Scientist: The target is a BON domain protein from Alienimonas, possibly just one domain of it. Its sequence is MAAAAFLLDRPHANLAQDLHRRASGALASSSHFRTQPVFCTVENTDEGDAVVLSGAVPSWHHKQLAQQAVMGALGRSGAFVRNRLTVAAR

The starting nanobody, numbered sequentially along its chain, is QVQLVESGGGLVQAGGSLRLSCAASGRSINFPNMGWFRQAPGKERDIVAAIIIEGSWTYYADSVKGRFTISRDNAKNTVYLQMNSLKPEDTAVYYCNAPQWVKSKDDTPISWGQGTQVTVSS

In silico complex, binder last:
């Protein structure tokens, strides 16, 4: 019981690290994004913690894939994805 | 653990040039994807330019295309943003970030630095 309460009191920096690690890992595990200028960062916003996707992808399909991969990785974290990727055909 | 430090900002007249630098402090880590971002007062932080390690892809926001050039010096592990033909609307704090690295579960993600102020007077 005390251990569970202690875990619920994690520092804010550790939560941001965890969100970023999950999002980065999901993008890194995809061949679509290892060589594309896709960036993810964690920001605290008025609506809660956001994983912000920035940069460019070659198609709308890639934009959706990046968002889906990151959303899946976030699970029950309470964070959301803010997808600011632009679609820029090469 | 690893911090990116922006430098090279300043006050410049419209039409002028500045070169920003983004260097890692602490232990050196290769950054396969690097980006420059900017945030003007009252606005969100937006991507300006990006480069990837394989060299086949660079990205520029439409508002800077043809005026800004991103480049990388692998020997110095430093990324640059050459800003030419500066306009008052380029006034912002400029940040760099390299969010797609994970070497181990103990690595700390790179957070945003303090940035470097660029002010373009008319």
């Amino acid at each position: 019981m005390a251990a569970a309460a202690f875990l619920l009191d994690r520092p804010h920096a550790n939560l941001a690290q965890d969100l970023h690690r999950r999002a980065s890992g999901a993008l890194a595990s995809s061949s679509h994004f290892r060589t594309q200028p896709v960036f993810c960062t964690v920001e605290n916003t008025d609506e809660g913690d956001a994983v912000v996707l920035s940069g460019a992808v070659p198609s709308w399909h890639h934009k959706q894939l990046a968002q889906q991969a990151v959303m899946g990785a976030l699970g029950r974290s309470g964070a959301f994805v803010r997808n600011r990727l632009t679609v820029a055909a090469r | 653990q690893v911090q990116l430090v922006e430098s090279g900002g300043g006050l410049v007249q419209a039409g002028g040039s500045l070169r920003l630098s983004c260097a890692a402090s602490g232990r050196s880590i290769n950054f396969p994807n690097m980006g420059w971002f900017r945030q003007a007062p009252g606005k969100e932080r937006d991507i300006v330019a990006a480069i990837i390690i394989e060299g086949s892809w660079t990205y520029y926001a439409d508002s800077v295309k043809g005026r800004f050039t991103i480049s990388r010096d692998n020997a110095k592990n430093t990324v640059y943003l050459q800003m030419n033909s500066l306009k008052p609307e380029d006034t912002a704090v400029y940040y760099c970030n390299a969010p797609q690295w994970v070497k181990s579960k103990d690595d700390t993600p790179i957070s945003w630095g303090q940035g470097t102020q660029v002010t373009v007077s008319s």

What is the site like?

Colleague: It combines helix, strands and loops, and the starting nanobody has no reliable pose there. All structures and outcomes here are computed, not measured.

Scientist: Each trial mutates the reference, our best binder so far, and the partners we name belong to the target. Do Lys105Gln and Thr108Ser, in CDR3, tighten or loosen the modelled complex?

Colleague: Neither; it is about unchanged. The new residues make no consistent contact, and the reference stays.

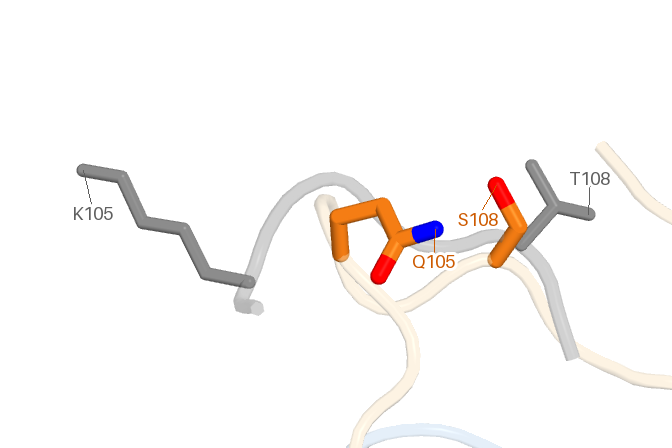
Lys105Gln and Thr108Ser, with old side chains gray and new ones orange; target residues, blue elsewhere, are too distant to draw. In every panel, a dashed line is a polar contact in that particular model; only those that persist from model to model count as bonds in the text.

Scientist: Up, down or flat: predicted binding after Met34Ile in CDR1 and Tyr59Asn in CDR2?

Colleague: Down. There is still no trustworthy pose to explain why.

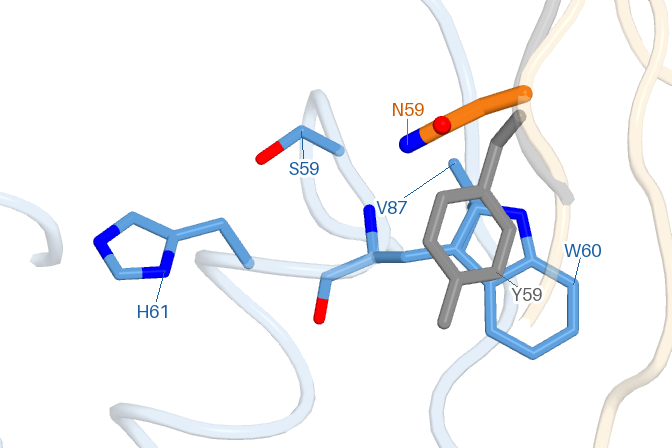
Tyr59Asn with target Ser59, Trp60, His61 and Val87.

Scientist: What is expected of Gly35Leu in CDR1 with Asp106Arg in CDR3?

Colleague: Likely impaired binding relative to the reference. These add bulk and reverse a charge, but the placement remains uncertain.

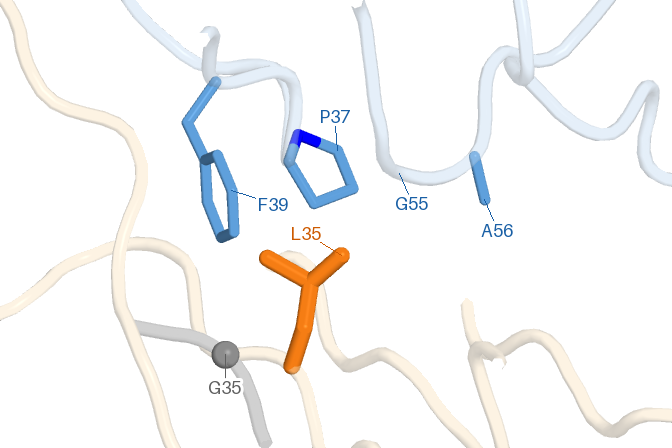
Gly35Leu with target Pro37, Phe39, Gly55 and Ala56.

Scientist: Do Ile52Trp and Ser56Trp, in CDR2, tighten or loosen the modelled complex?

Colleague: They loosen it. The large rings bring no dependable pose either.

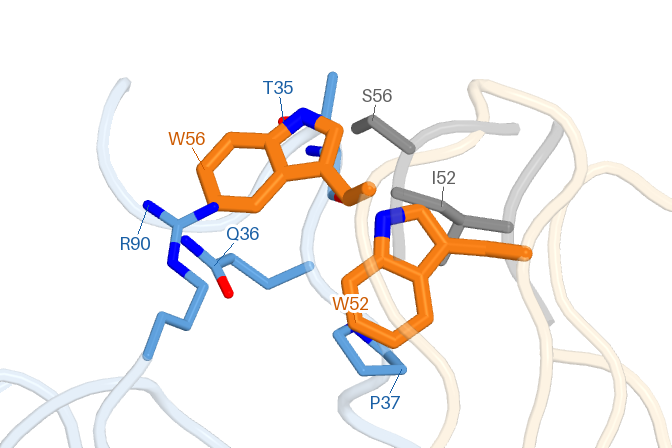
Ile52Trp and Ser56Trp with target Thr35, Gln36, Pro37 and Arg90.

Scientist: Which way does predicted binding go with Met34Ala and, in CDR3, Ile110Gly?

Colleague: Up, and this becomes the reference. A pose emerges, with Ala34 grazing Phe39 and Gly110 brushing His20, Cys40, Thr41 and Val42. Shedding bulk may let the nanobody approach, though either mutation could be responsible.

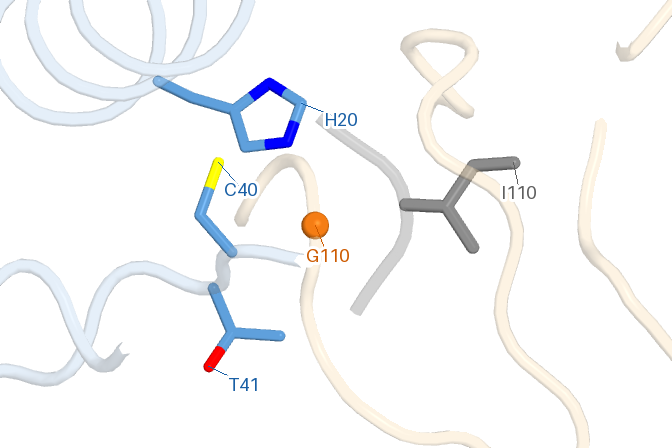
Ile110Gly with target His20, Cys40 and Thr41.

Scientist: Ala50 in CDR2 rests on Pro37, and Ser111 in CDR3 grazes Thr41. What is expected of Ala50Val with Ser111Glu?

Colleague: Binding is likely much impaired. The pose becomes unreliable, perhaps because there is little room for larger side chains.

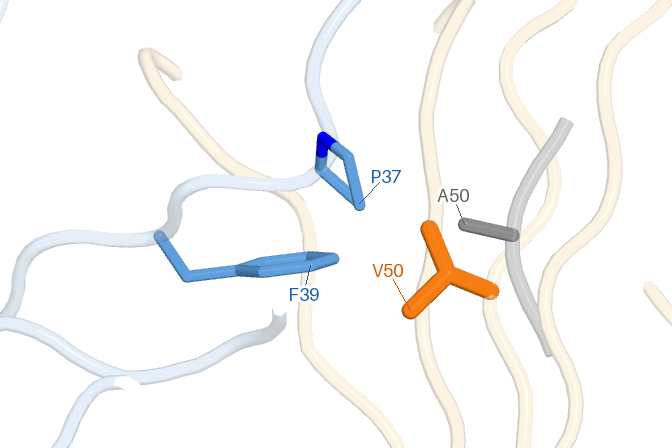
Ala50Val with target Pro37 and Phe39.

Scientist: Gly35 skims Phe39, while Ile52 lies against Thr35 and Pro37. How do Gly35Leu and Ile52Phe affect the modelled complex?

Colleague: They loosen it, leaving no settled pose. Both trials containing Leu35 have lost ground, though it always had a companion mutation.

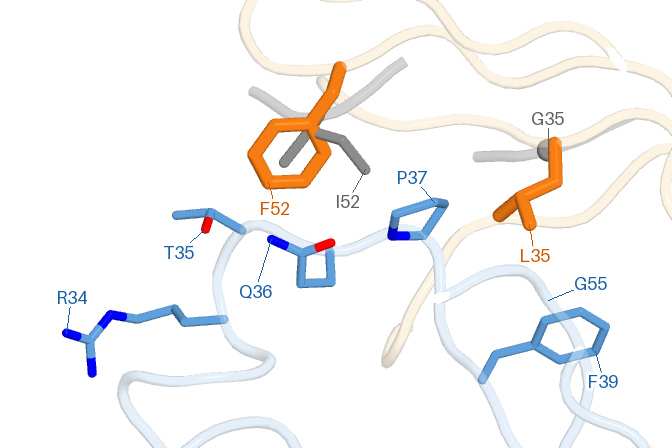
Ile52Phe and Gly35Leu with target Arg34 to Pro37, Phe39 and Gly55.

Scientist: Ala34 grazes Phe39, and Pro99 in CDR3 leans on it. Is predicted binding up, down or flat after Ala34Glu and Pro99Trp?

Colleague: Sharply down, without a credible pose. A buried charge or an oversized ring could disturb the fit around Phe39.

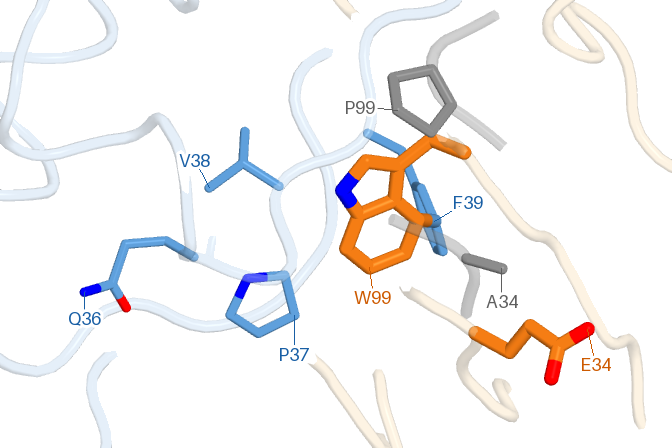
Pro99Trp and Ala34Glu with target Gln36 to Phe39.

Scientist: Besides Pro99 on Phe39, Pro109 sits against Ala16, Gln17 and His20. What is the forecast for Pro99Glu with Pro109Ser?

Colleague: Likely much improved binding, so both carry forward. Glu99 keeps the Phe39 contact and hydrogen-bonds to Ser24 and the Cys40 backbone, while Ser109 has no lasting partner. Glutamate plausibly links helix and strand in a way proline cannot, though removing prolines may also free the loop.

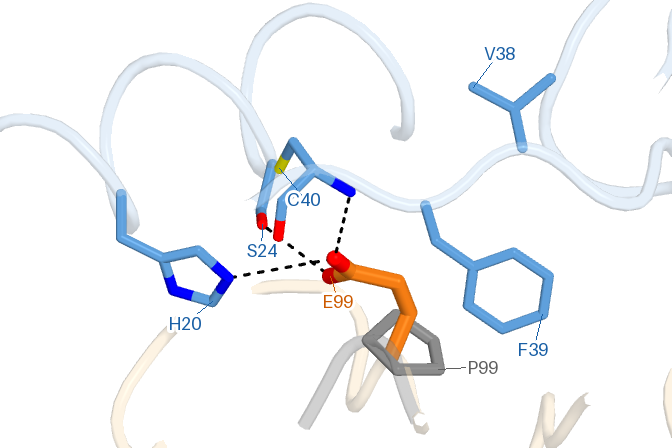
Pro99Glu with target His20, Ser24, Val38, Phe39 and Cys40.

Scientist: Ile52 contacts Thr35 and Pro37, and Gly110 now forms a backbone hydrogen bond with Val42. Do Ile52Tyr and Gly110Ile tighten or loosen the model's complex?

Colleague: They loosen it greatly. Tyr52 meets Gln36 and Pro37, but Ile110 loses the Val42 bond, and the binder's Glu54 loses its salt bridge to Arg34. Branched isoleucine may hold the backbones apart, and no aromatic tried at 52 has featured in a gain.

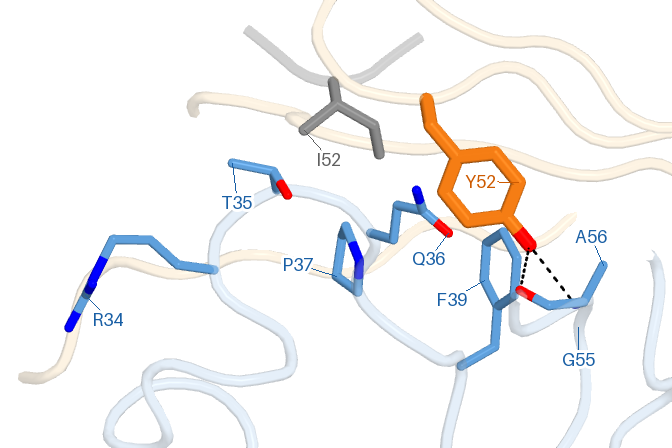
Ile52Tyr with target Arg34 to Pro37, Phe39, Gly55 and Ala56.

Scientist: Ala50 now rests on Phe39, and Asp107 in CDR3 brushes His20 and Arg21. Where does predicted binding go after Ala50Leu and Asp107His?

Colleague: Far down, with no reliable pose. As with valine, position 50 may be overfilled; losing an acid near Arg21 could also hurt.

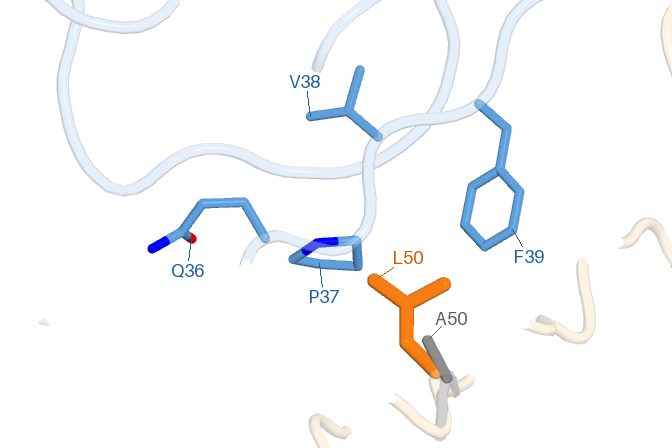
Ala50Leu with target Gln36 to Phe39.

Scientist: Asn33 in CDR1 lightly touches Arg34, Gln36 and Phe39, while Val102 in CDR3 has no regular partner. What is expected of Asn33Lys with Val102Tyr?

Colleague: Likely improved binding, giving a new reference. Lys33 lies along Phe39 and hydrogen-bonds to the backbones of Phe33 and Gln36, while Tyr102 covers Gly25, Ala28 and Ser29. Longer reach probably helps, with an amine suiting loop carbonyls and a ring suiting small helix residues. The binder's Ile52 gains Gln36, although its Ile47 leaves Pro37.

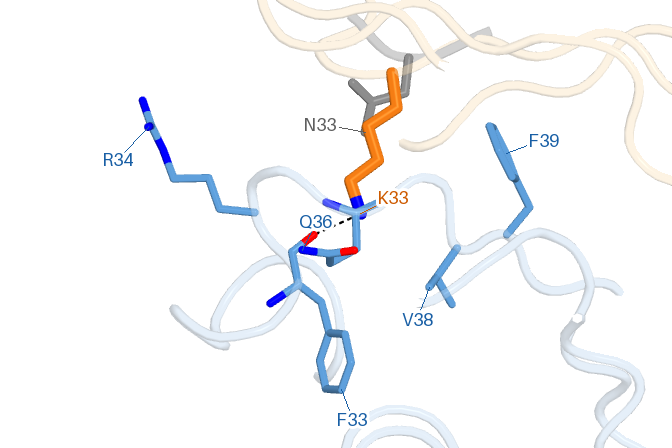
Asn33Lys with target Phe33, Arg34, Gln36, Val38 and Phe39.

Scientist: Trp57 in CDR2 leans on Pro37, and Gly110 retains its Val42 bond. Do Trp57Ile and Gly110Ala tighten or loosen the modelled complex?

Colleague: They tighten it, and both are kept. Ile57 meets Thr35. Ala110 preserves the Val42 bond, nestles among Ala16, Gln17, His20 and Val42, and bonds to Gln17 through its backbone. A methyl seems to fill space too tight for isoleucine, though Ile57 may contribute. The binder's Gln1 and Thr108 also bond to Gln17, and its Ile47 regains Pro37.

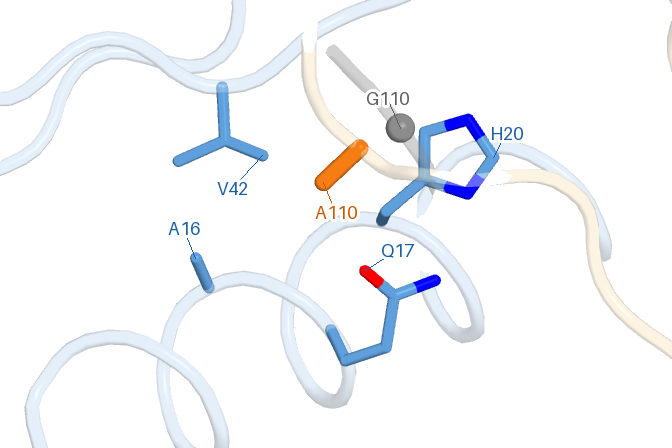
Gly110Ala with target Ala16, Gln17, His20 and Val42.

Scientist: Gly35 skims Phe39, and Tyr59 lies on Pro37 and Ala56. Up, down or flat for predicted binding after Gly35Pro and Tyr59Phe?

Colleague: Steeply down. Pro35 presses on Phe39 and Phe59 adds Gly55, but the pose shifts. Despite new salt bridges to Arg82 and Arg84, the binder's Gln1 loses Gln17 and its Phe37 loses Gly55. Proline may distort the nanobody's strand, or the tyrosine hydroxyl may matter.

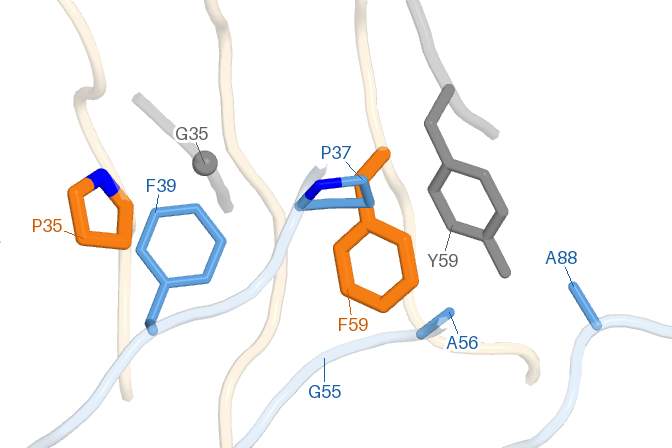
Tyr59Phe and Gly35Pro with target Pro37, Phe39, Gly55, Ala56 and Ala88.

Scientist: In CDR3, Ala98 grazes Phe39 and the Thr108 backbone bonds to Gln17. What is the outlook for Ala98Met with Thr108Asn?

Colleague: Binding is likely impaired. Neither newcomer holds a contact. The binder's Asp46 gains a bond to Thr86, but its Glu99 loses Ser24 and its Gln1 loses Gln17, suggesting a disturbed grip on the helix.

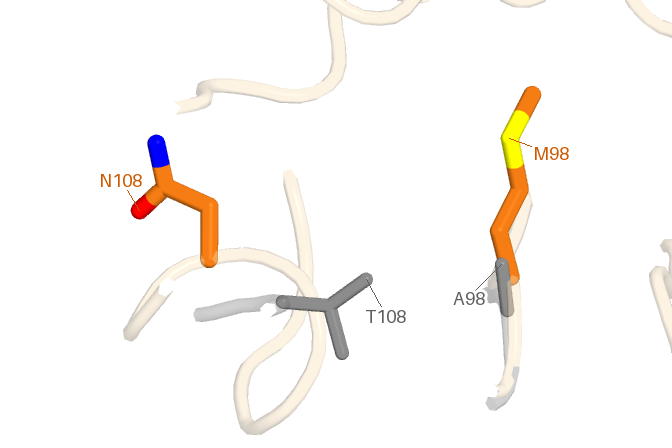
Thr108Asn and Ala98Met, with no target residue close enough to draw.

Scientist: Tyr102 covers Ala28 and Ser29, and Ser111 brushes Val42. What do Tyr102Leu and Ser111Tyr do to the modelled complex?

Colleague: They loosen it considerably. Neither residue keeps a partner, and the pose moves, gaining contacts with Arg84 while the binder's Gln1 loses Gln17. Leucine may lack the ring's reach, and tyrosine, like glutamate earlier, may crowd position 111.

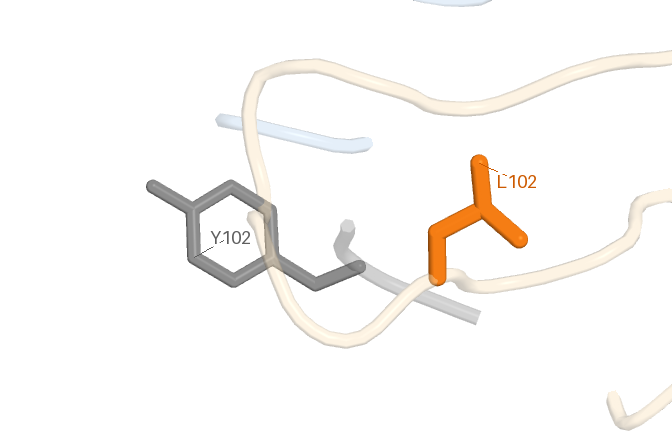
Tyr102Leu, with no target residue close enough to draw.

Scientist: Which design is best overall?

Colleague: The one carrying Asn33Lys, Met34Ala, Trp57Ile, Pro99Glu, Val102Tyr, Pro109Ser and Gly110Ala. It has a confident modelled interface and far better predicted binding than the start. Its sequence is QVQLVESGGGLVQAGGSLRLSCAASGRSINFPKAGWFRQAPGKERDIVAAIIIEGSITYYADSVKGRFTISRDNAKNTVYLQMNSLKPEDTAVYYCNAEQWYKSKDDTSASWGQGTQVTVSS

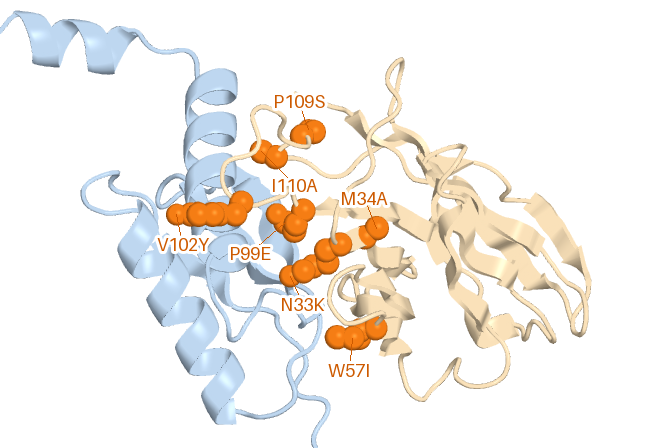
The final complex, with the target pale blue, the binder pale orange and mutated side chains as orange spheres.

Scientist: What does this target want from a binder?

Colleague: The predictions favor surrounding target Phe39 with the binder's Lys33, Phe37, Ala50, Asn97 and Glu99, with lysine and glutamate also reaching the target's backbone. Hydrophobic Ile47, Ile52, Ile57 and Tyr59 cover the target's loops around Pro37, and acidic Glu54 and Glu44 pair with Arg34 and Arg84. Along the helix, they favor an aromatic at binder position 102, Asp107 bonding to Gln17 and His20, and a small alanine at 110 that allows backbone pairing with Val42.

They disfavor bulk at binder positions 34, 35, 50, 98, 110 and 111, and aromatics at 52. Because mutations came in pairs, these preferences for individual positions remain inferences.